Client: The target is the bacterial addiction module toxin RelE: MRLEWTCPAINDLKSAGDYVAKDNPGAAKHMAERVWEAVEYLADYPNMGRPGRVAQTRELVISGTPFIAVYWVTGGIVQILRILHHARRWP

The starting nanobody, numbered sequentially rather than by an antibody scheme, is: EVQLVESGGGLVQPGRSLTLSCAASGFTVGGAFTGWYRQAPGKQRELVAAIFDGATNYADSVKGRFTISRDNAKNSIYLQMNSLRPEDTALYYCAAIEDFSSDRIYWGQGTQVTVSS

Here is the predicted structure of the unmutated complex.
Amino acid sequence: MRLEWTCPAINDLKSAGDYVAKDNPGAAKHMAERVWEAVEYLADYPNMGRPGRVAQTRELVISGTPFIAVYWVTGGIVQILRILHHARRWP
Amino acid sequence: EVQLVESGGGLVQPGRSLTLSCAASGFTVGGAFTGWYRQAPGKQRELVAAIFDGATNYADSVKGRFTISRDNAKNSIYLQMNSLRPEDTALYYCAAIEDFSSDRIYWGQGTQVTVSS
Repeated sequence: MRLEWTCPAINDLKSAGDYVAKDNPGAAKHMAERVWEAVEYLADYPNMGRPGRVAQTRELVISGTPFIAVYWVTGGIVQILRILHHARRWP
Repeated sequence: EVQLVESGGGLVQPGRSLTLSCAASGFTVGGAFTGWYRQAPGKQRELVAAIFDGATNYADSVKGRFTISRDNAKNSIYLQMNSLRPEDTALYYCAAIEDFSSDRIYWGQGTQVTVSS
């Protein structure tokens, strides 16, 4: 299955990396790599995330980080919509 | 104040087309998750089509017949409904989620679509 990132999702990852890098540049790089690696698995395992609060979306908790990936599957494509910090998720 | 105002519903014969419009105010549709939901009598509200950052998603029952689109200059979203069937009869709602981390979904009041001979 193909994997595509929306511009908002790319910007989310960049912003998260910039925020972490203020305190620890090495941790920011490691976190970004963890996020990329986890999201890439969705190409092979599109249902591994839980059903999202928004209809037709799913959410992947990214182990070892405070982030989730919000995505959906349409037309044989996994599209990454947002990368959100866990503490900013809706209840 | 966020408002969503739907229009374009009506009574049409099977096989005909309608275009639904949703004018938004109080937020910018271009940065939001927006979509169309419908609710038939005695059924749960279901997502018909959604758009986020140019990416679209459709319910299986409407794929190939319905098209969602967005006009950022008019701050509006549209649903082109072709080849209408009696089972498309429902109250159609425009919906928006400004931020995925928010607990608020904004709804319009709905516009009725009735497909009948």

Consultant: Every structure and binding effect here is predicted by a model, with nothing measured.

Client: The binder's Phe52, in CDR2, rests against RelE's Pro8, Leu81 and Arg82. What happens to binding with F52E?

Consultant: Predicted binding gets far weaker, and no reliable binding arrangement emerges. Glutamate probably puts a charge where a largely nonpolar patch needs covering.

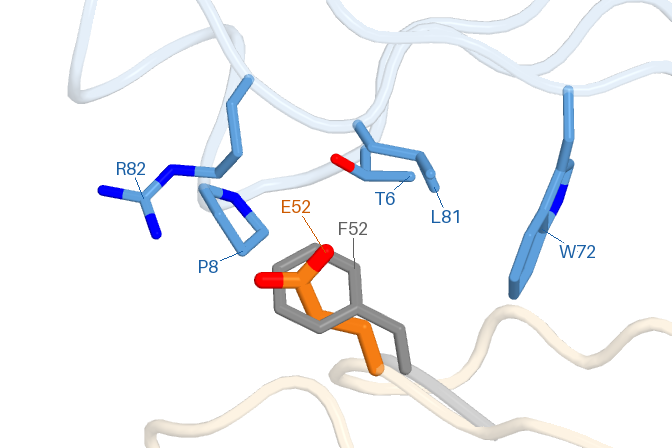
F52E beside RelE's Pro8, Leu81 and Arg82, with the old side chain gray, the new one orange and target residues blue. Here and below, any dashes link polar atoms that lie close in one sampled model; the text goes by what most predictions agree on, which may be fewer bonds.

Client: The binder's Asp53 touches RelE's Pro8 and hydrogen-bonds to its Cys7 backbone, while Arg104 in CDR3 has no steady partner. With D53R and R104D together, which way would binding move?

Consultant: Sharply downward, the model predicts. The mutant cannot be placed confidently. Losing the hydrogen bond may matter, but neither substitution is isolated.

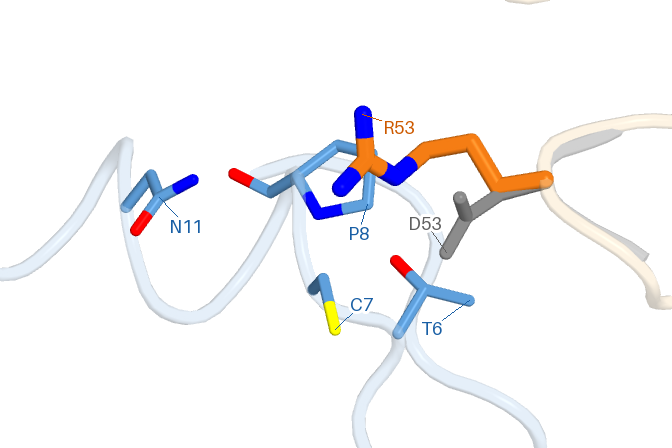
D53R, laid onto the earlier design's pose, near RelE's Cys7 and Pro8.

Client: Good or bad for binding: R104Y alone, at that unengaged position?

Consultant: Neither, by prediction. Tyr104 also finds no lasting partner, which probably explains it.

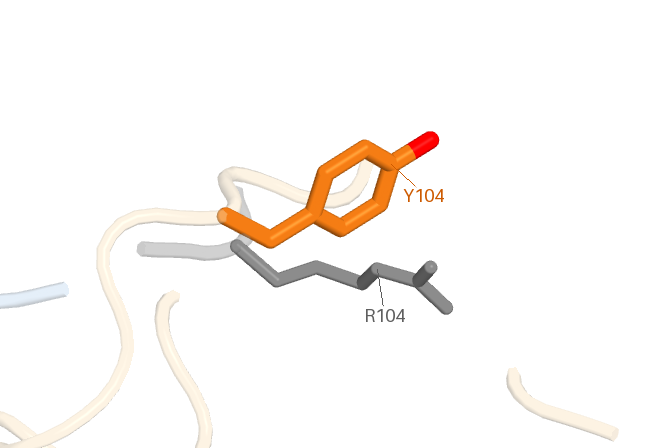
R104Y, with no target residue close enough to draw.

Client: Phe33 in CDR1 contacts RelE's Val54, Thr57 and Trp72. Would F33Y leave binding unaffected?

Consultant: Yes, essentially, in the model. Tyrosine loses Thr57 but keeps Val54 and Trp72, so the retained ring seems to do much the same job.

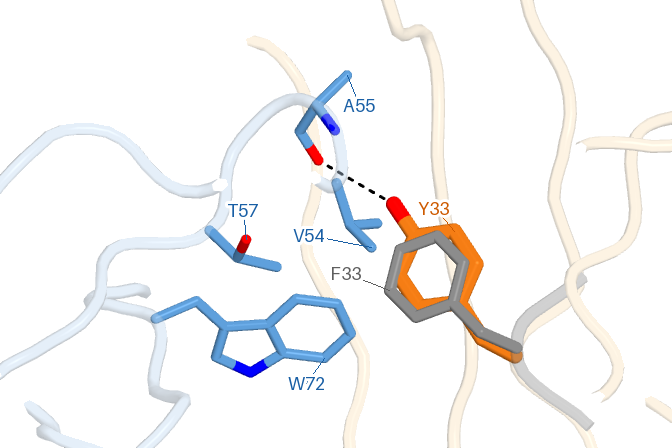
F33Y beside RelE's Val54, Thr57 and Trp72.

Client: Phe100 in CDR3 sits against RelE's Val54, Val70, Arg82 and Trp90. Is a mutant combining F33Y with F100G predicted to bind better?

Consultant: No, it is predicted far worse, with no dependable placement. Since F33Y alone is tolerated, the likely cause is glycine, which removes a large hydrophobic side chain and may loosen the loop.

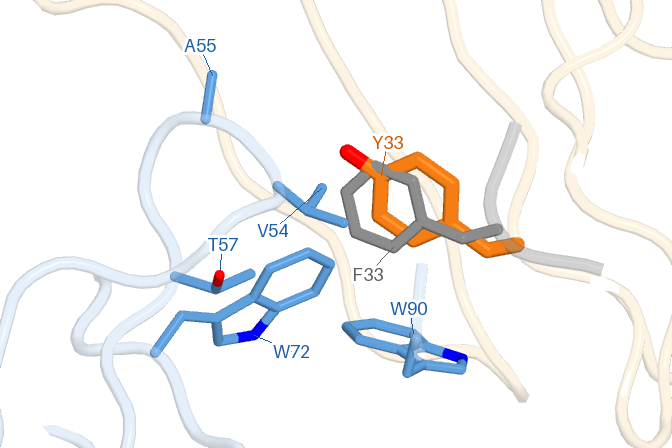
The double mutant's F33Y substitution near RelE's Val54, Thr57 and Trp72.

Client: Back to the binder's Phe52, against RelE's Pro8, Leu81 and Arg82. What does F52V do?

Consultant: Predicted binding weakens, and the mutant's position is uncertain. Valine is nonpolar but probably too short to replace the ring.

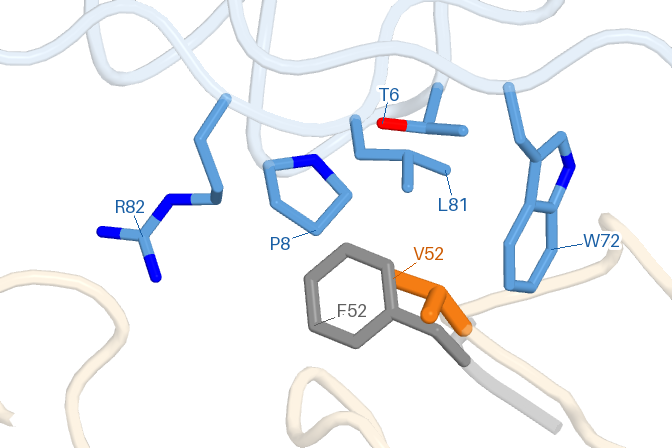
F52V near RelE's Pro8, Leu81 and Arg82.

Client: The binder's Phe100 covers the patch around RelE's Val54 and Val70, while its Asp103 only grazes the target's Arg53, Trp90 and Pro91. Where would F100V with D103E take binding?

Consultant: Downward, by prediction. Val100 keeps only RelE's Arg82, while Glu103 forms a salt bridge with Arg53. Lost hydrophobic packing plausibly outweighs that charge pair, though the two effects aren't separated.

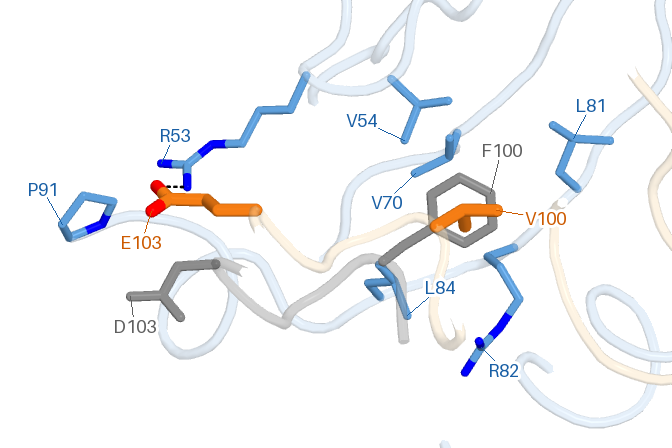
F100V and D103E among RelE's Arg53, Val54, Val70 and Arg82.

Client: Ser102 in CDR3 just brushes RelE's Trp90. Is S102T good or bad?

Consultant: Neither, in the model. Threonine holds no steady contact, so its extra methyl apparently has little to meet.

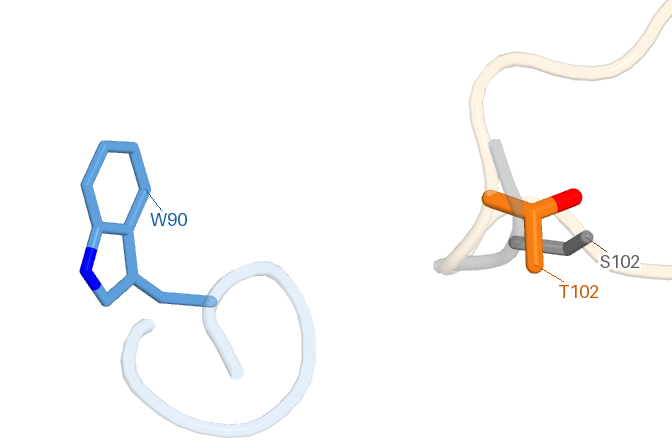
S102T near RelE's Trp90.

Client: Ile97 in CDR3 leans on RelE's Val54. Is it true that I97M leaves binding unaffected?

Consultant: Yes, predicted binding is about the same. Methionine still meets Val54, suggesting either hydrophobic side chain serves. A salt bridge appears between the binder's Asp103 and RelE's Arg53, without evident benefit.

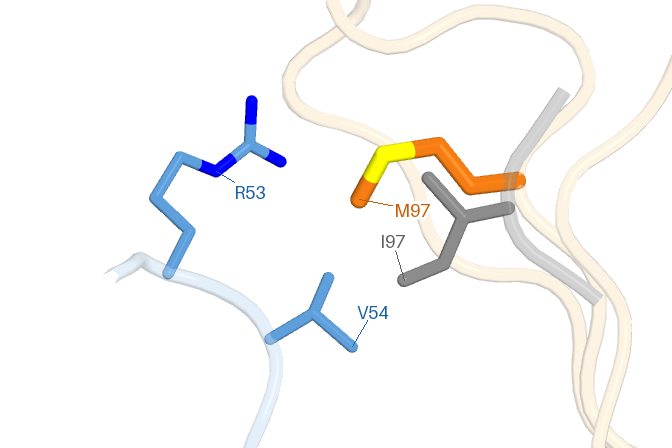
I97M beside RelE's Arg53 and Val54.

Client: Ala55 in CDR2 lies against RelE's Trp72. Is A55I predicted to be the better binder?

Consultant: No, predicted worse. Isoleucine meets RelE's Gln79 instead of Trp72, and the framework's Leu47 loses the target's own Ala55. Although some contacts form elsewhere, the branched side chain may be too bulky to nestle against Trp72.

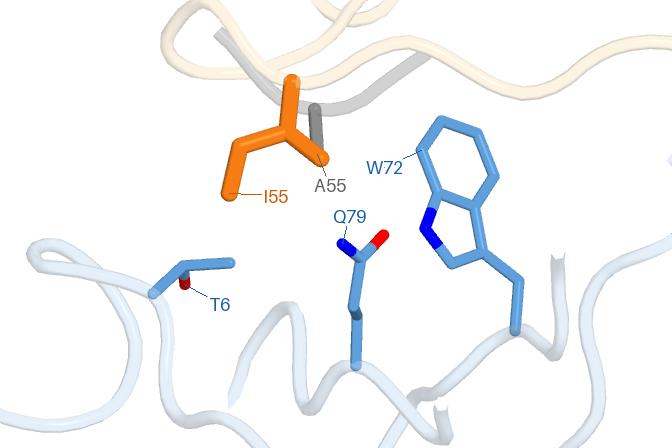
A55I near RelE's Trp72 and Gln79.

Client: What happens if we go with F52Y, changing the ring that covers RelE's Pro8, Leu81 and Arg82?

Consultant: Predicted binding is roughly unchanged. Tyrosine keeps those partners, and given the glutamate and valine results, an aromatic ring seems to be what matters. The starting design remains the baseline.

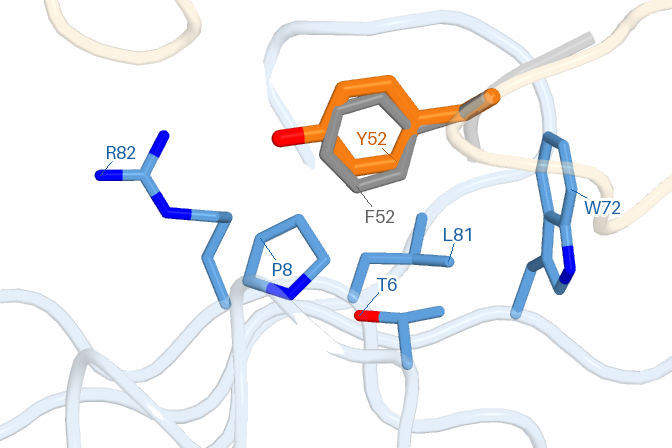
F52Y beside RelE's Pro8, Leu81 and Arg82.

Client: Ser101 in CDR3 touches RelE's Arg88. If the baseline acquires S101Y, which way would binding move?

Consultant: Upward, the model predicts, so S101Y joins the baseline. Tyrosine keeps Arg88, reaches RelE's Leu84 and hydrogen-bonds to its His85 backbone. The binder's Asp103 also pairs with RelE's Arg53. A ring with a polar tip probably spans a gap that serine cannot.

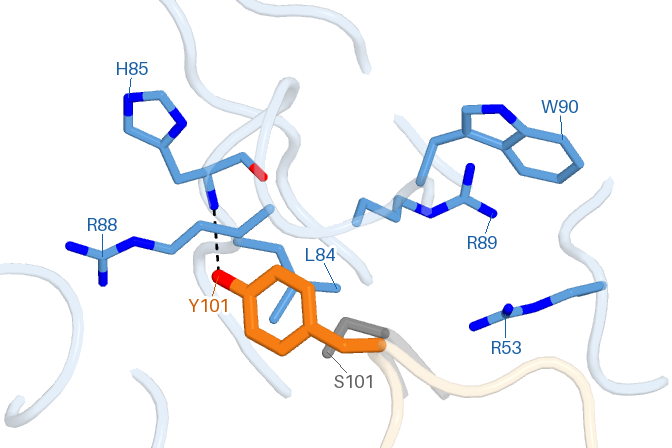
S101Y among RelE's Leu84, His85 and Arg88.

Client: The binder's Ser102 has no steady contact in this baseline. Good or bad: S102Q?

Consultant: Neither, by prediction. Even the longer glutamine finds no stable partner, so this side chain seems to contribute little. Serine stays.

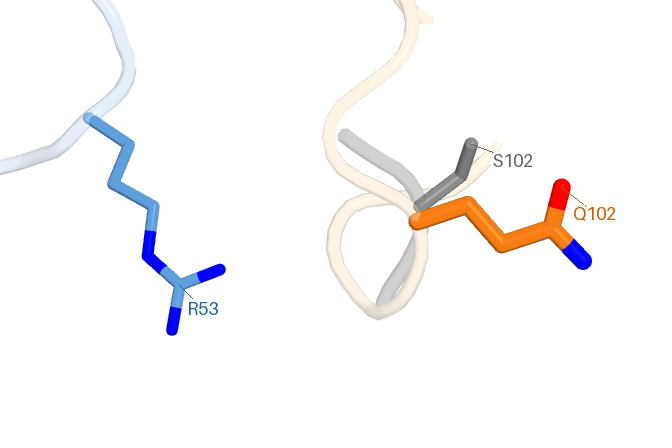
S102Q near RelE's Arg53.

Client: Would F33L, replacing the binder's ring beside RelE's Val54, Thr57 and Trp72, leave binding unaffected?

Consultant: No, predicted binding rises, and F33L is carried forward. Leucine keeps only Trp72. The binder's Tyr101 gains a hydrogen bond to RelE's Arg88 backbone, while its Asp103 loses the salt bridge. A smaller side chain may let the binder settle differently, but the contacts don't clearly explain the gain.

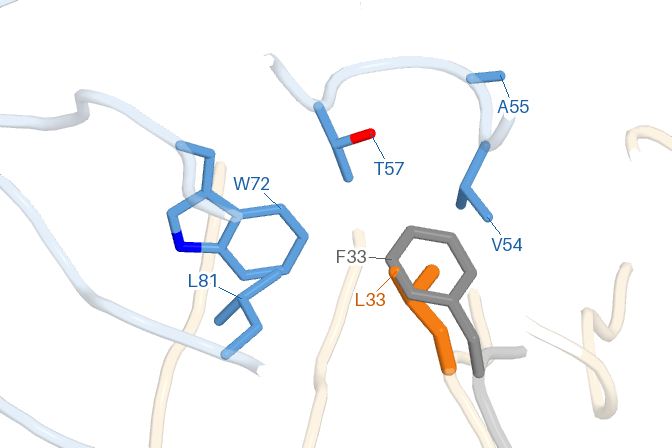
F33L beside RelE's Val54, Thr57 and Trp72.

Client: The binder's Phe100 now touches RelE's Val54, Val70, Arg82 and Leu84. Is F100I predicted to bind better?

Consultant: No, predicted worse. Isoleucine loses both valines. Elsewhere, the binder's Tyr101 loses its hydrogen bonds and its Ala55 leaves RelE's Trp72. A broad ring probably both fills this patch and seats the surrounding interface.

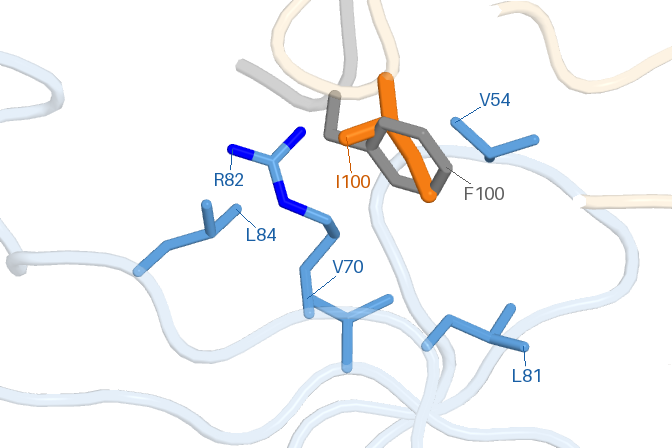
F100I among RelE's Val54, Val70, Arg82 and Leu84.

Client: The baseline's Tyr101 lies along RelE's Leu84, His85, Arg88, Arg89 and Trp90, hydrogen-bonding to the His85 and Arg88 backbones. What happens with Y101V?

Consultant: Modelled binding gets weaker. Valine gives up those contacts, leaving a hydrogen bond from its own backbone to RelE's Arg53. It apparently lacks the reach.

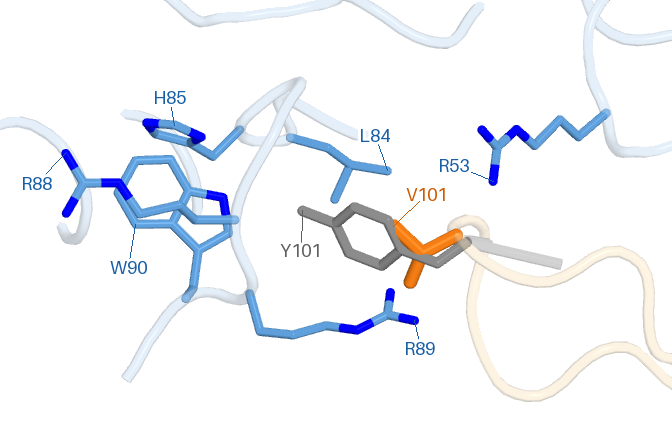
Y101V near RelE's Arg53, Leu84, His85 and Arg88.

Client: Suppose that same hydrogen-bonding tyrosine undergoes Y101F instead. Which direction does binding take?

Consultant: Downward, according to the prediction. Phenylalanine still touches RelE's Leu84, His85 and Arg89 but makes neither hydrogen bond. Since only the hydroxyl is removed, those bonds probably supply part of tyrosine's advantage.

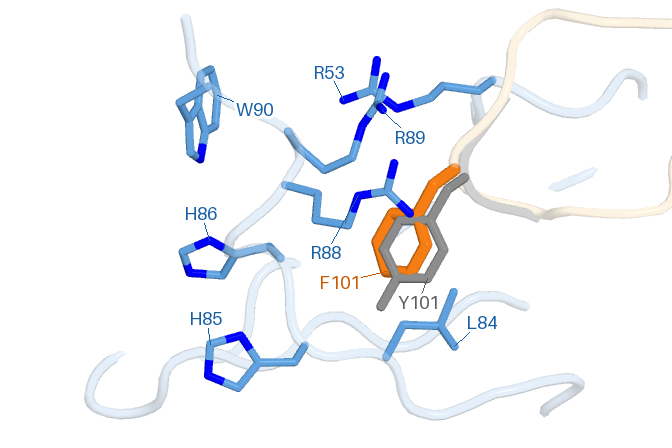
Y101F beside RelE's Leu84, His85, Arg88 and Arg89.

Client: The baseline's Phe100 contacts RelE's Val54, Val70, Arg82 and Leu84, and its Asp103 skims the target's Arg53. Good or bad: F100W with D103G?

Consultant: Good, by prediction, and both enter the baseline. Tryptophan keeps Val54, Val70 and Arg82, exchanging Leu84 for RelE's Leu81, while glycine only brushes Arg53 and Val54. The larger ring may fill the patch better, or glycine may help the loop adjust; neither can be credited alone.

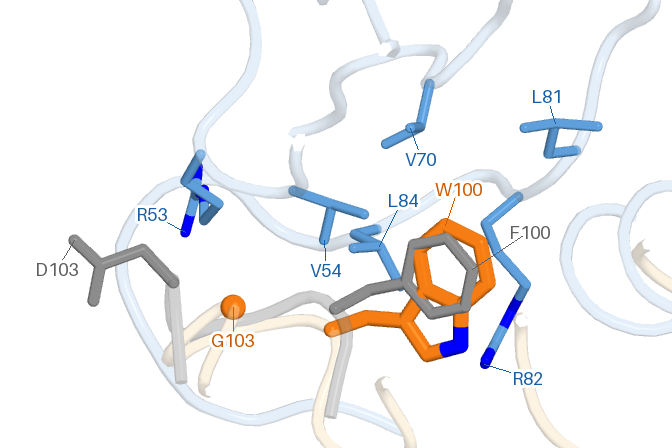
F100W and D103G among RelE's Arg53, Val54, Val70, Leu81 and Arg82.

Client: Which design comes out best overall?

Consultant: The one carrying F33L, F100W, S101Y and D103G, which has a confidently modelled interface and is predicted to bind far better than the start: EVQLVESGGGLVQPGRSLTLSCAASGFTVGGALTGWYRQAPGKQRELVAAIFDGATNYADSVKGRFTISRDNAKNSIYLQMNSLRPEDTALYYCAAIEDWYSGRIYWGQGTQVTVSS

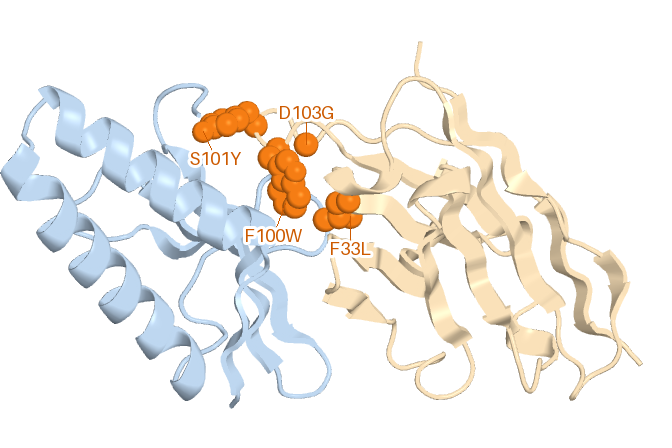
The whole final complex, with RelE pale blue, the binder pale orange and the side chains that differ from the start as orange spheres.

Client: So what does RelE want from a binder?

Consultant: The predictions favor aromatic side chains at binder positions 52, 100 and 101. Position 52 takes phenylalanine or tyrosine against RelE's Pro8, Leu81 and Arg82. Position 100 suits a broad ring over the target's Val54, Val70 and Arg82, with tryptophan doing best when accompanied by the binder's Gly103. Position 101 calls for tyrosine, whose hydroxyl can reach RelE's backbone at His85 and Arg88.

Around RelE's Trp72, they favor modest nonpolar side chains: leucine at binder position 33 and alanine at 55. The best design also retains Asp53, hydrogen-bonded to RelE's Cys7 backbone, and its Asp99 forms a salt bridge with RelE's Arg89, though neither is examined alone. Binder position 97 accepts isoleucine or methionine, and the single substitutions at 102 and 104 change little.

The predictions argue against replacing the rings at 52, 100 or 101 with smaller aliphatic side chains, putting an acid at 52, adding branched bulk at 55, removing the hydroxyl at 101, or reversing the charges at 53 and 104 together. A salt bridge to RelE's Arg53 is a poor guide, since it appears in mutants predicted to be better, comparable and worse.